Client: A glutamine on one helix of dihydroneopterin triphosphate 2'-epimerase, our bacterial target, meets both the framework and CDR3 of my starting nanobody.

Target: MGTIKLKKIRARTIIGCMGIERVEKQDILINLEVKYDSTKASLSDNVEDSLNYKDLEGKVVEFVENSDFHILERLSRAILEFILQDSRIKWSSIEIEKPKALKFCDTVSYSITSDDI

Starting nanobody: QVQLQESGGGLVQAGGSLRLSCAASGSVTADTLFGWYRQAPGKQRELLASIYNTKPIVYADSVKDRFTISRDNAKNTVYLQINSLKPEDTAVYYCNSILTTVDRGLQKYWGQGTQVTVSS

Here is the predicted structure of the unmutated complex.
Amino acid sequence: MGTIKLKKIRARTIIGCMGIERVEKQDILINLEVKYDSTKASLSDNVEDSLNYKDLEGKVVEFVENSDFHILERLSRAILEFILQDSRIKWSSIEIEKPKALKFCDTVSYSITSDDI
Amino acid sequence: QVQLQESGGGLVQAGGSLRLSCAASGSVTADTLFGWYRQAPGKQRELLASIYNTKPIVYADSVKDRFTISRDNAKNTVYLQINSLKPEDTAVYYCNSILTTVDRGLQKYWGQGTQVTVSS
């Protein structure tokens, strides 16, 4: 099992329960990890045997930017549901940050893994 | 459990259109994520579009301008409108659903597929 880590994916989405949050997109950061059986790719040096992380990043950003969930718990679960449709992904972890959402800390985040769902 | 039944495939000439339907029954909610996929012989199954509730979320780049996903929540039916068809679109088209529950975790369901054949 190999792990692909996509760190600090930048996206803008509708997220939150407040009135302004329902109409103005907010910047978020997404940390995503996926595990797949990378044995063949690691032996062949062939990109066709690998999980395409550029495609994964693009589809996750598209999913998130077209979404309008209210809470990070639901957004995170929805993203895991979406990516786990790919049967090559055996395990995944996601963390979503709302930078500058709180007055006294730099960021707030929520994390969940495929074990938790 | 969820059961998915695709329909609307068939033989069509290049440039033509079809509307595929995926009738869903069982433990389906508005929050169920649905997708349309296709698989040509000898190829991997390819995601074409995904929809959450009634909102299209993702389209594959290869079909973004020609295919439209939609959902009728009252009928629990997901549609894929496939326009400007090319011989390269020949495949079995599959509907899928994914949902999570507290007691069963992540559950994926697939339909049996509907054949689309595009002649030149």

Consultant: That is target Gln85, with each chain numbered sequentially rather than by an antibody scheme. Every structure and outcome here is computed, with nothing measured in a lab. All substitutions are in the binder, and each candidate is built on and compared with the reference, the best design so far.

Client: What about p.Ala30Ser/p.Lys108His? Ala30 in CDR1 has no lasting contact, while Lys108 in CDR3 hydrogen-bonds to the backbone of target Leu84.

Consultant: The pair is predicted to weaken binding greatly. His108 keeps that bond and touches target Gln85, while binder Leu33 leaves target Phe63. These shifts hardly explain so large a drop.

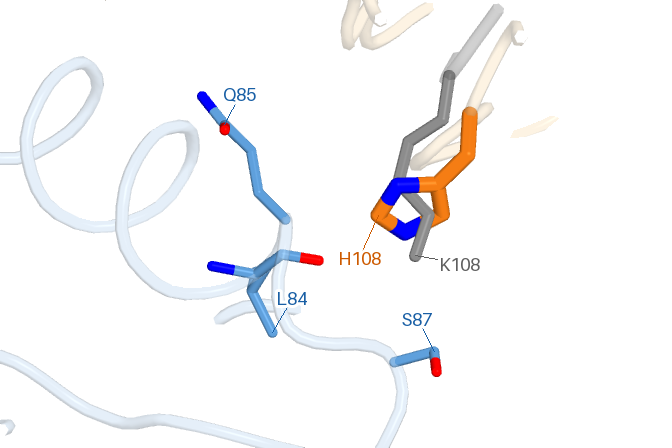
p.Lys108His near target Leu84 and Gln85, with the old side chain gray, the new orange and target residues blue. Only one of the repeated predictions is pictured each time, with dashes for its possible hydrogen bonds; the text counts only contacts that most of the models share.

Client: And p.Lys55Ser/p.Tyr59Lys in CDR2? Lys55 touches target Asn66 and bonds to its backbone; Tyr59's backbone bonds to target Glu62.

Consultant: This is predicted to weaken binding. Both hydrogen bonds disappear, and serine is probably too short to replace the lysine's contact.

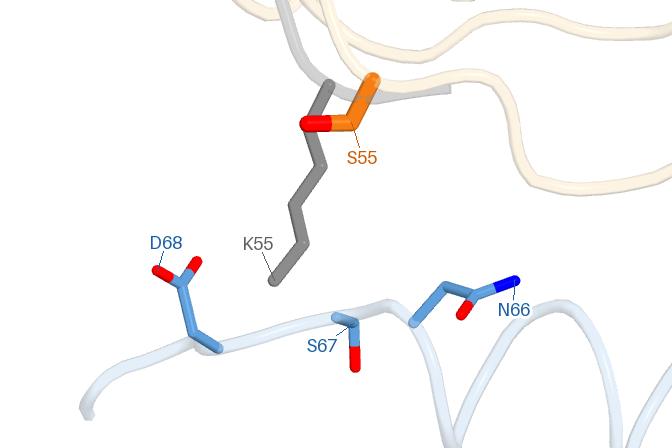
p.Lys55Ser beside target Asn66, Ser67 and Asp68.

Client: How does p.Leu33Phe/p.Tyr52Phe/p.Gly105Phe fare? CDR1's Leu33 rests against target Phe63 and Phe82, CDR2's Tyr52 meets target Phe69 and bonds to Arg74, and CDR3's Gly105 grazes target Ile117.

Consultant: It is predicted to weaken binding sharply, and the nanobody cannot be placed reliably. Added bulk or the missing tyrosine hydroxyl could be responsible.

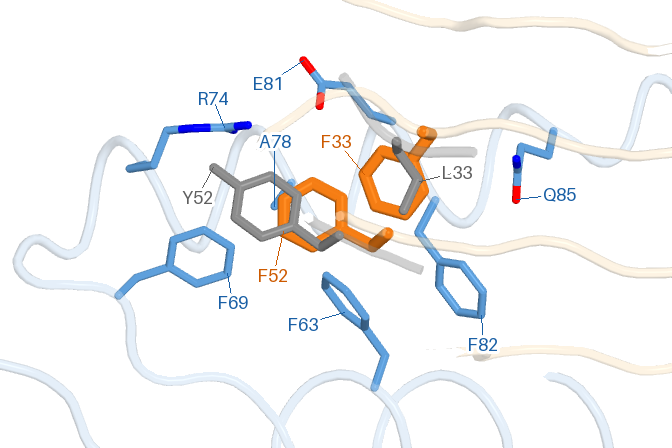
p.Leu33Phe/p.Tyr52Phe among target Phe63, Phe69, Arg74 and Phe82.

Client: What of p.Ile98Thr/p.Gly105Asp/p.Leu106Met in CDR3? Ile98 contacts target Glu81 and Gln85, Gly105 skims target Ile117, and Leu106 covers target Glu81 and Leu84.

Consultant: Together they are predicted to weaken binding greatly, leaving no dependable complex. Perhaps a carboxylate near target Glu81 and a more polar position 98 suit this helix poorly.

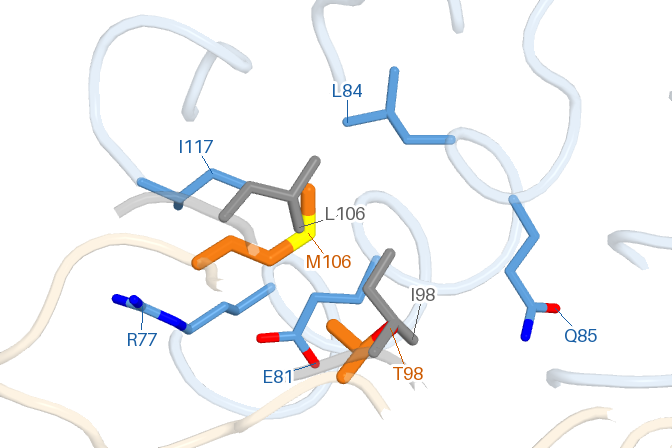
p.Ile98Thr/p.Leu106Met facing target Glu81, Leu84 and Gln85.

Client: And p.Leu33Ile/p.Tyr52Gly/p.Lys108Arg? The first two old residues cover the target's phenylalanines, and Lys108 bonds to target Leu84.

Consultant: This candidate is predicted to weaken binding. The nanobody sits differently, with Arg108 bonding to the target backbone at Leu84, Asp86, Ser87 and Ile89. Ile33 meets target Glu81 and Gly52 has no steady partner, so the new bonds apparently cannot repay the lost aromatic packing.

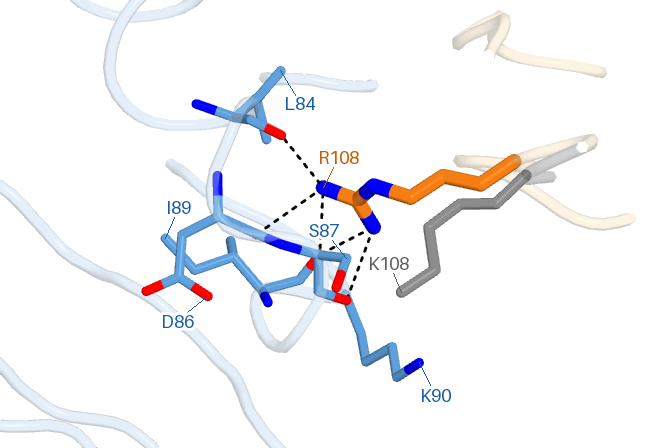
p.Lys108Arg near target Leu84, Asp86, Ser87 and Ile89, with the old binder overlaid on the new pose.

Client: What about p.Ile98Val, where isoleucine lies against target Glu81 and Gln85?

Consultant: It is predicted to strengthen binding and becomes the reference. Valine keeps both contacts, and binder Asn96 gains a hydrogen bond to target Gln85. Removing one carbon may let that glutamine settle while its neighbor stays nonpolar.

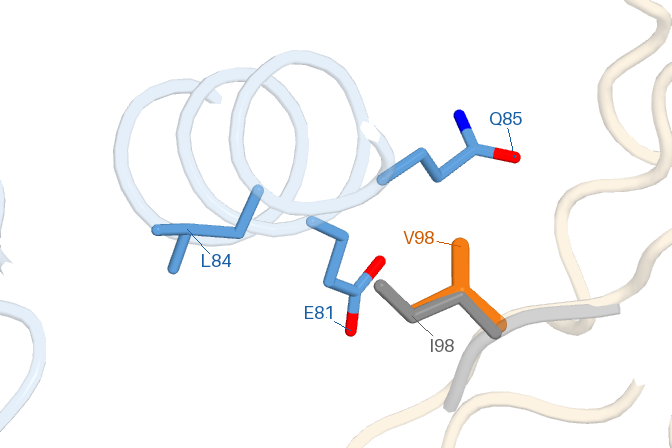
p.Ile98Val beside target Glu81, Leu84 and Gln85.

Client: How about p.Thr29Phe/p.Ile57Lys/p.Thr101Asp? Neither threonine, in CDR1 or CDR3, has a steady partner. CDR2's Ile57 touches target Phe63 and Asn66, bonding to the latter through its backbone.

Consultant: The trio is predicted to weaken binding greatly. Lys57 keeps those contacts and takes over binder Lys55's bond to the target Asn66 backbone, while Phe29 and Asp101 stay unengaged. The contacts leave the loss unexplained.

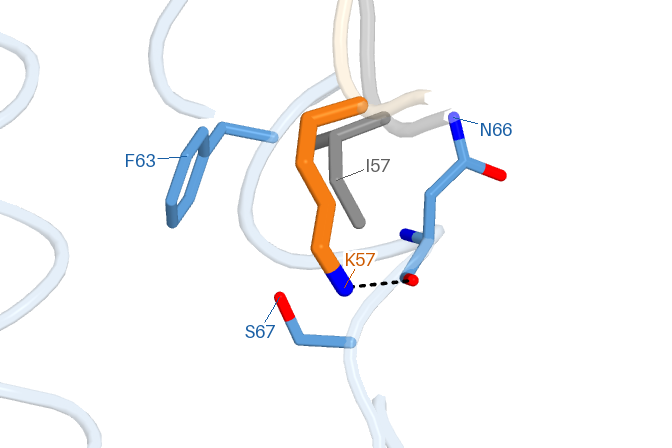
p.Ile57Lys near target Phe63, Asn66 and Ser67.

Client: And p.Val58Tyr/p.Asn96Leu/p.Thr100Tyr? CDR2's Val58 nestles against target Glu62, Phe63 and Phe82. In CDR3, Asn96 bonds to target Gln85, and Thr100 to target Arg77 and Glu81.

Consultant: These are predicted to weaken binding severely, with no trustworthy placement. Leucine's side chain cannot hydrogen-bond, and two tyrosines may crowd sites that held small residues.

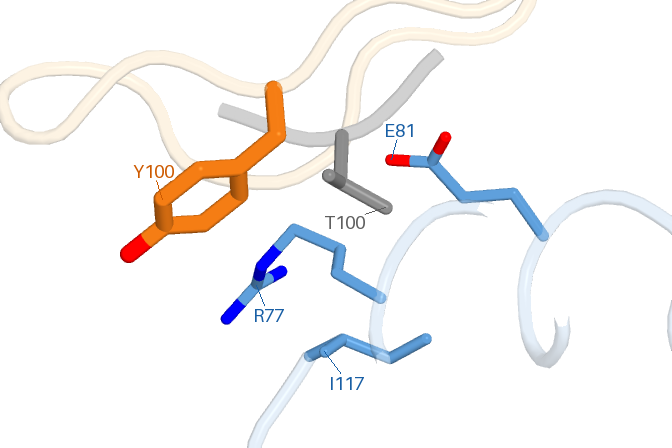
p.Thr100Tyr facing target Arg77, Glu81 and Ile117.

Client: What happens with p.Tyr52Trp/p.Thr100Asn/p.Gly105Arg? Tyr52 meets target Phe69 and Arg74, Thr100 bridges target Arg77 and Glu81, and Gly105 brushes target Ile117.

Consultant: This is predicted to weaken binding greatly, and the arrangement becomes uncertain. All three residues grow, so crowding is plausible, though none can be singled out.

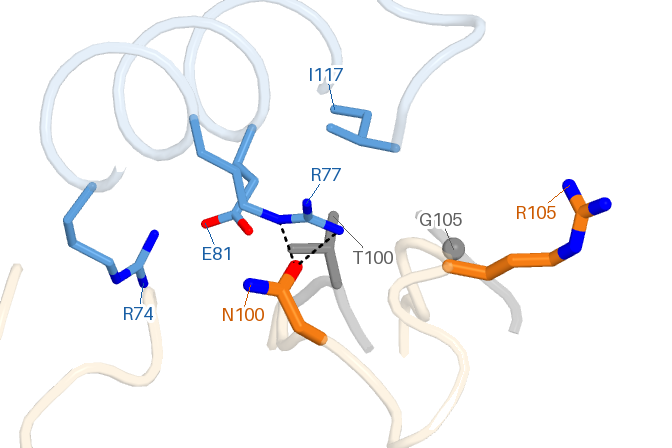
p.Thr100Asn/p.Gly105Arg near target Arg77, Glu81 and Ile117.

Client: And p.Lys55Ser/p.Leu106Met? Lys55 holds target Asn66, and Leu106 lies over target Glu81 and Leu84.

Consultant: The pair is predicted to weaken binding sharply. Met106 additionally reaches target Ile117, but Ser55 only grazes target Asn66, and binder Leu33 and Ile57 both leave target Phe63. Loosening that side probably outweighs the gain.

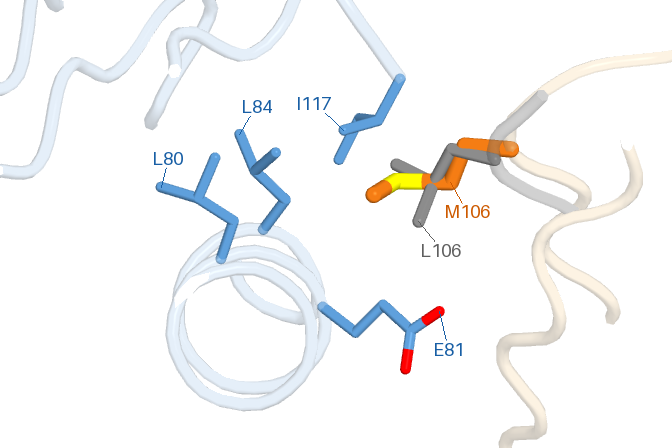
p.Leu106Met among target Glu81, Leu84 and Ile117.

Client: What of p.Ser50Pro/p.Gly105Arg/p.Leu106Val? CDR2's Ser50 skims target Phe82, Gly105 skims target Ile117, and Leu106 contacts target Glu81 and Leu84.

Consultant: They are predicted to weaken binding greatly, and no reliable complex emerges. Proline could distort the strand, or losing glycine could restrict CDR3's shape.

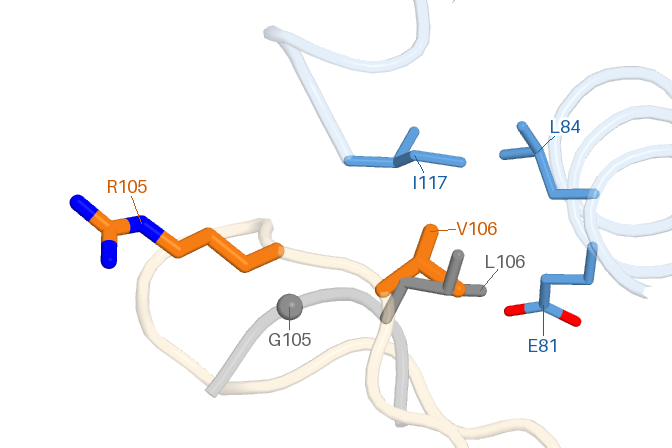
p.Gly105Arg/p.Leu106Val beside target Glu81, Leu84 and Ile117.

Client: How does p.Leu33Ile do alone, given leucine's contacts with target Phe63 and Phe82?

Consultant: It is predicted to weaken binding. Isoleucine touches both rings, but binder Asn96 loses its bond to target Gln85. Branching nearer the backbone may disturb the neighboring fit.

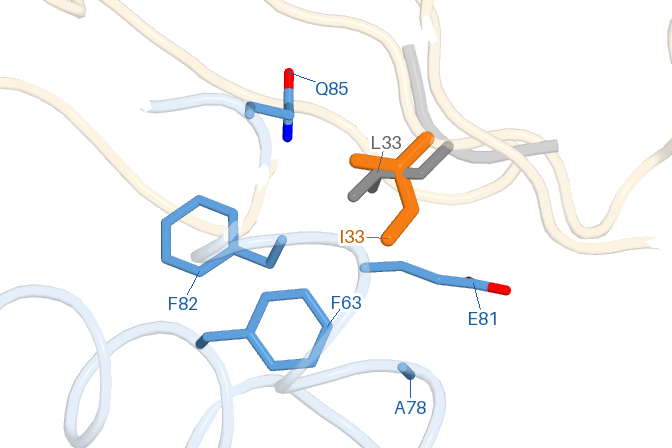
p.Leu33Ile near target Phe63, Phe82 and Gln85.

Client: And p.Tyr59Arg/p.Gly105Val? Tyr59's backbone bonds to target Glu62, and Gly105 just reaches target Ile117.

Consultant: This candidate is predicted to weaken binding severely, with no credible placement. Arginine could in principle keep a backbone bond, so glycine's loss is a suspect, though an unproven one.

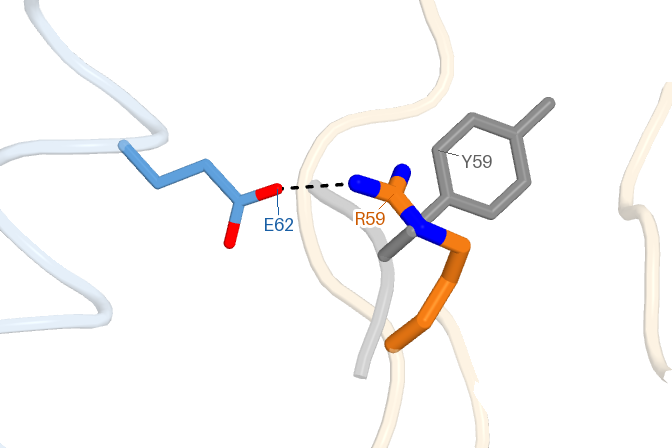
p.Tyr59Arg beside target Glu62.

Client: What about p.Ile57Asp/p.Leu106Arg? Ile57 lies against target Phe63 and Asn66, and Leu106 against target Glu81 and Leu84.

Consultant: The two are predicted to weaken binding greatly, leaving the complex unresolved. Placing charges against phenylalanine and leucine probably costs too much hydration.

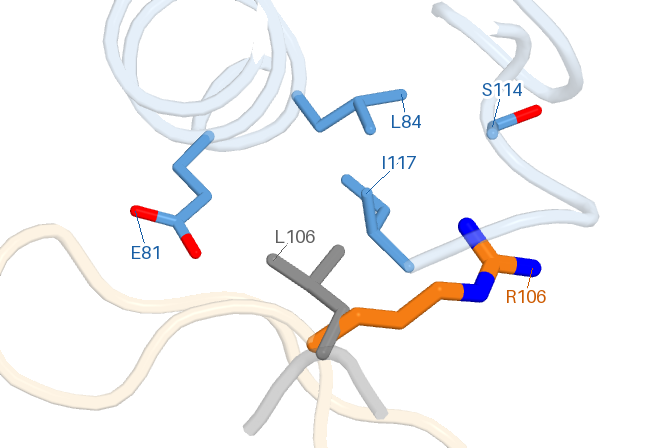
p.Leu106Arg near target Glu81, Leu84 and Ile117.

Client: And p.Pro56Ile/p.Thr100Ser? CDR2's Pro56 grazes target Asn66. Thr100 presses against target Arg77, Glu81 and Ile117, bonding to the first two.

Consultant: This pair is predicted to strengthen binding and joins Val98 in the reference. Ile56 contacts target Phe63, Asn66, Ser67 and Phe69, while Ser100 keeps the hydrogen bonds with less packing. Binder Leu33 shifts from target Phe63 toward Glu81 and Gln85. Isoleucine's coverage of the aromatic patch may help, but neither substitution is isolated.

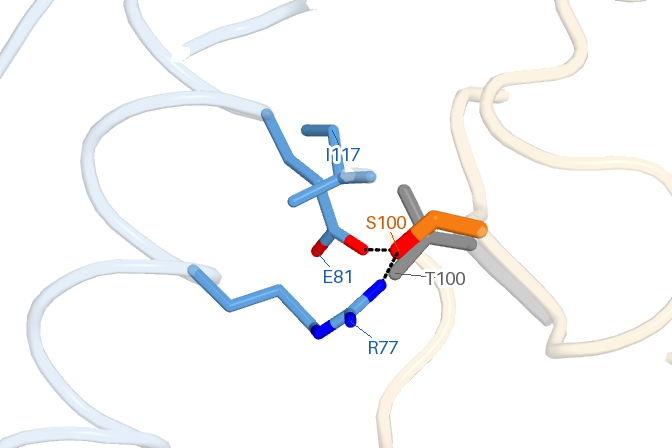
p.Thr100Ser facing target Arg77, Glu81 and Ile117.

Client: How about p.Ile57Lys/p.Val98Leu/p.Val102Glu? Ile57 now only brushes target Glu62 and Asn66, Val98 touches target Glu81, and CDR3's Val102 has no lasting contact.

Consultant: The trio is predicted to strengthen binding and is carried forward. Leu98 spans target Glu81 and Gln85, Lys57 grazes target Glu62, and Glu102 stays free, although binder Tyr52 loses target Arg74 and Ala78. Leucine's reach may suit the shifted interface, but the credit cannot be divided.

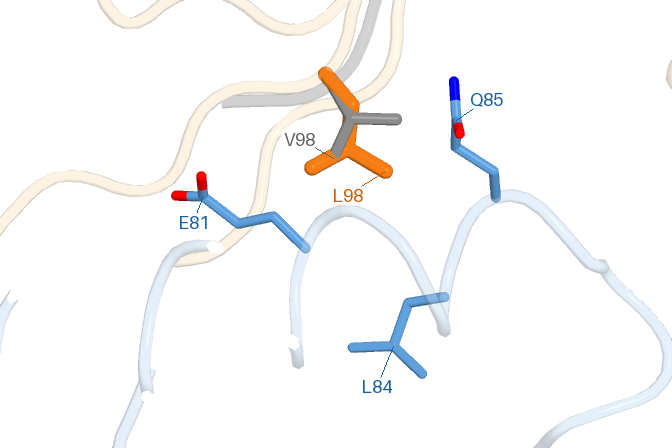
p.Val98Leu beside target Glu81, Leu84 and Gln85.

Client: Which design is best overall?

Consultant: That latest reference, which is predicted to strengthen binding greatly over the start. It carries p.Pro56Ile/p.Ile57Lys/p.Ile98Leu/p.Thr100Ser/p.Val102Glu.

Final nanobody: QVQLQESGGGLVQAGGSLRLSCAASGSVTADTLFGWYRQAPGKQRELLASIYNTKIKVYADSVKDRFTISRDNAKNTVYLQINSLKPEDTAVYYCNSLLSTEDRGLQKYWGQGTQVTVSS

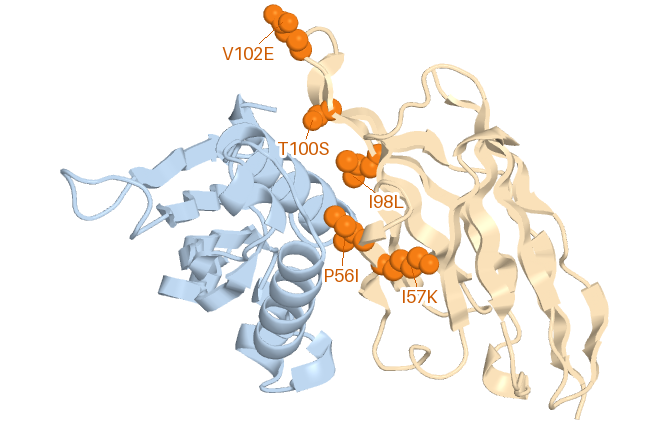
The final complex, with the target pale blue, the binder pale orange and side chains that differ from the start as orange spheres.

Client: What does this target want from a binder?

Consultant: The predictions favor nonpolar cover for target Phe63, Phe69 and Phe82, supplied by binder Leu33, Tyr52, Ile56 and Val58, with leucine preferred over isoleucine at 33. Along target Glu81, Leu84 and Gln85, they favor aliphatic binder residues: valine or leucine at 98, depending on context, and leucine at 106.

Polar contacts surround that packing. A small hydroxyl residue at binder position 100 bridges target Arg77 and Glu81, while binder Ser50 and framework Tyr37 bond to target Gln85. Binder Lys108 reaches the target Leu84 backbone, and binder Lys55 ends up in a salt bridge with target Asp68.

The predictions disfavor enlarging binder positions 33, 58 or 100, shortening Lys55, charging 106 and replacing Gly105. Those warnings come from combined substitutions, but every candidate lacking that glycine loses a reliable placement, so keeping it is the safer choice.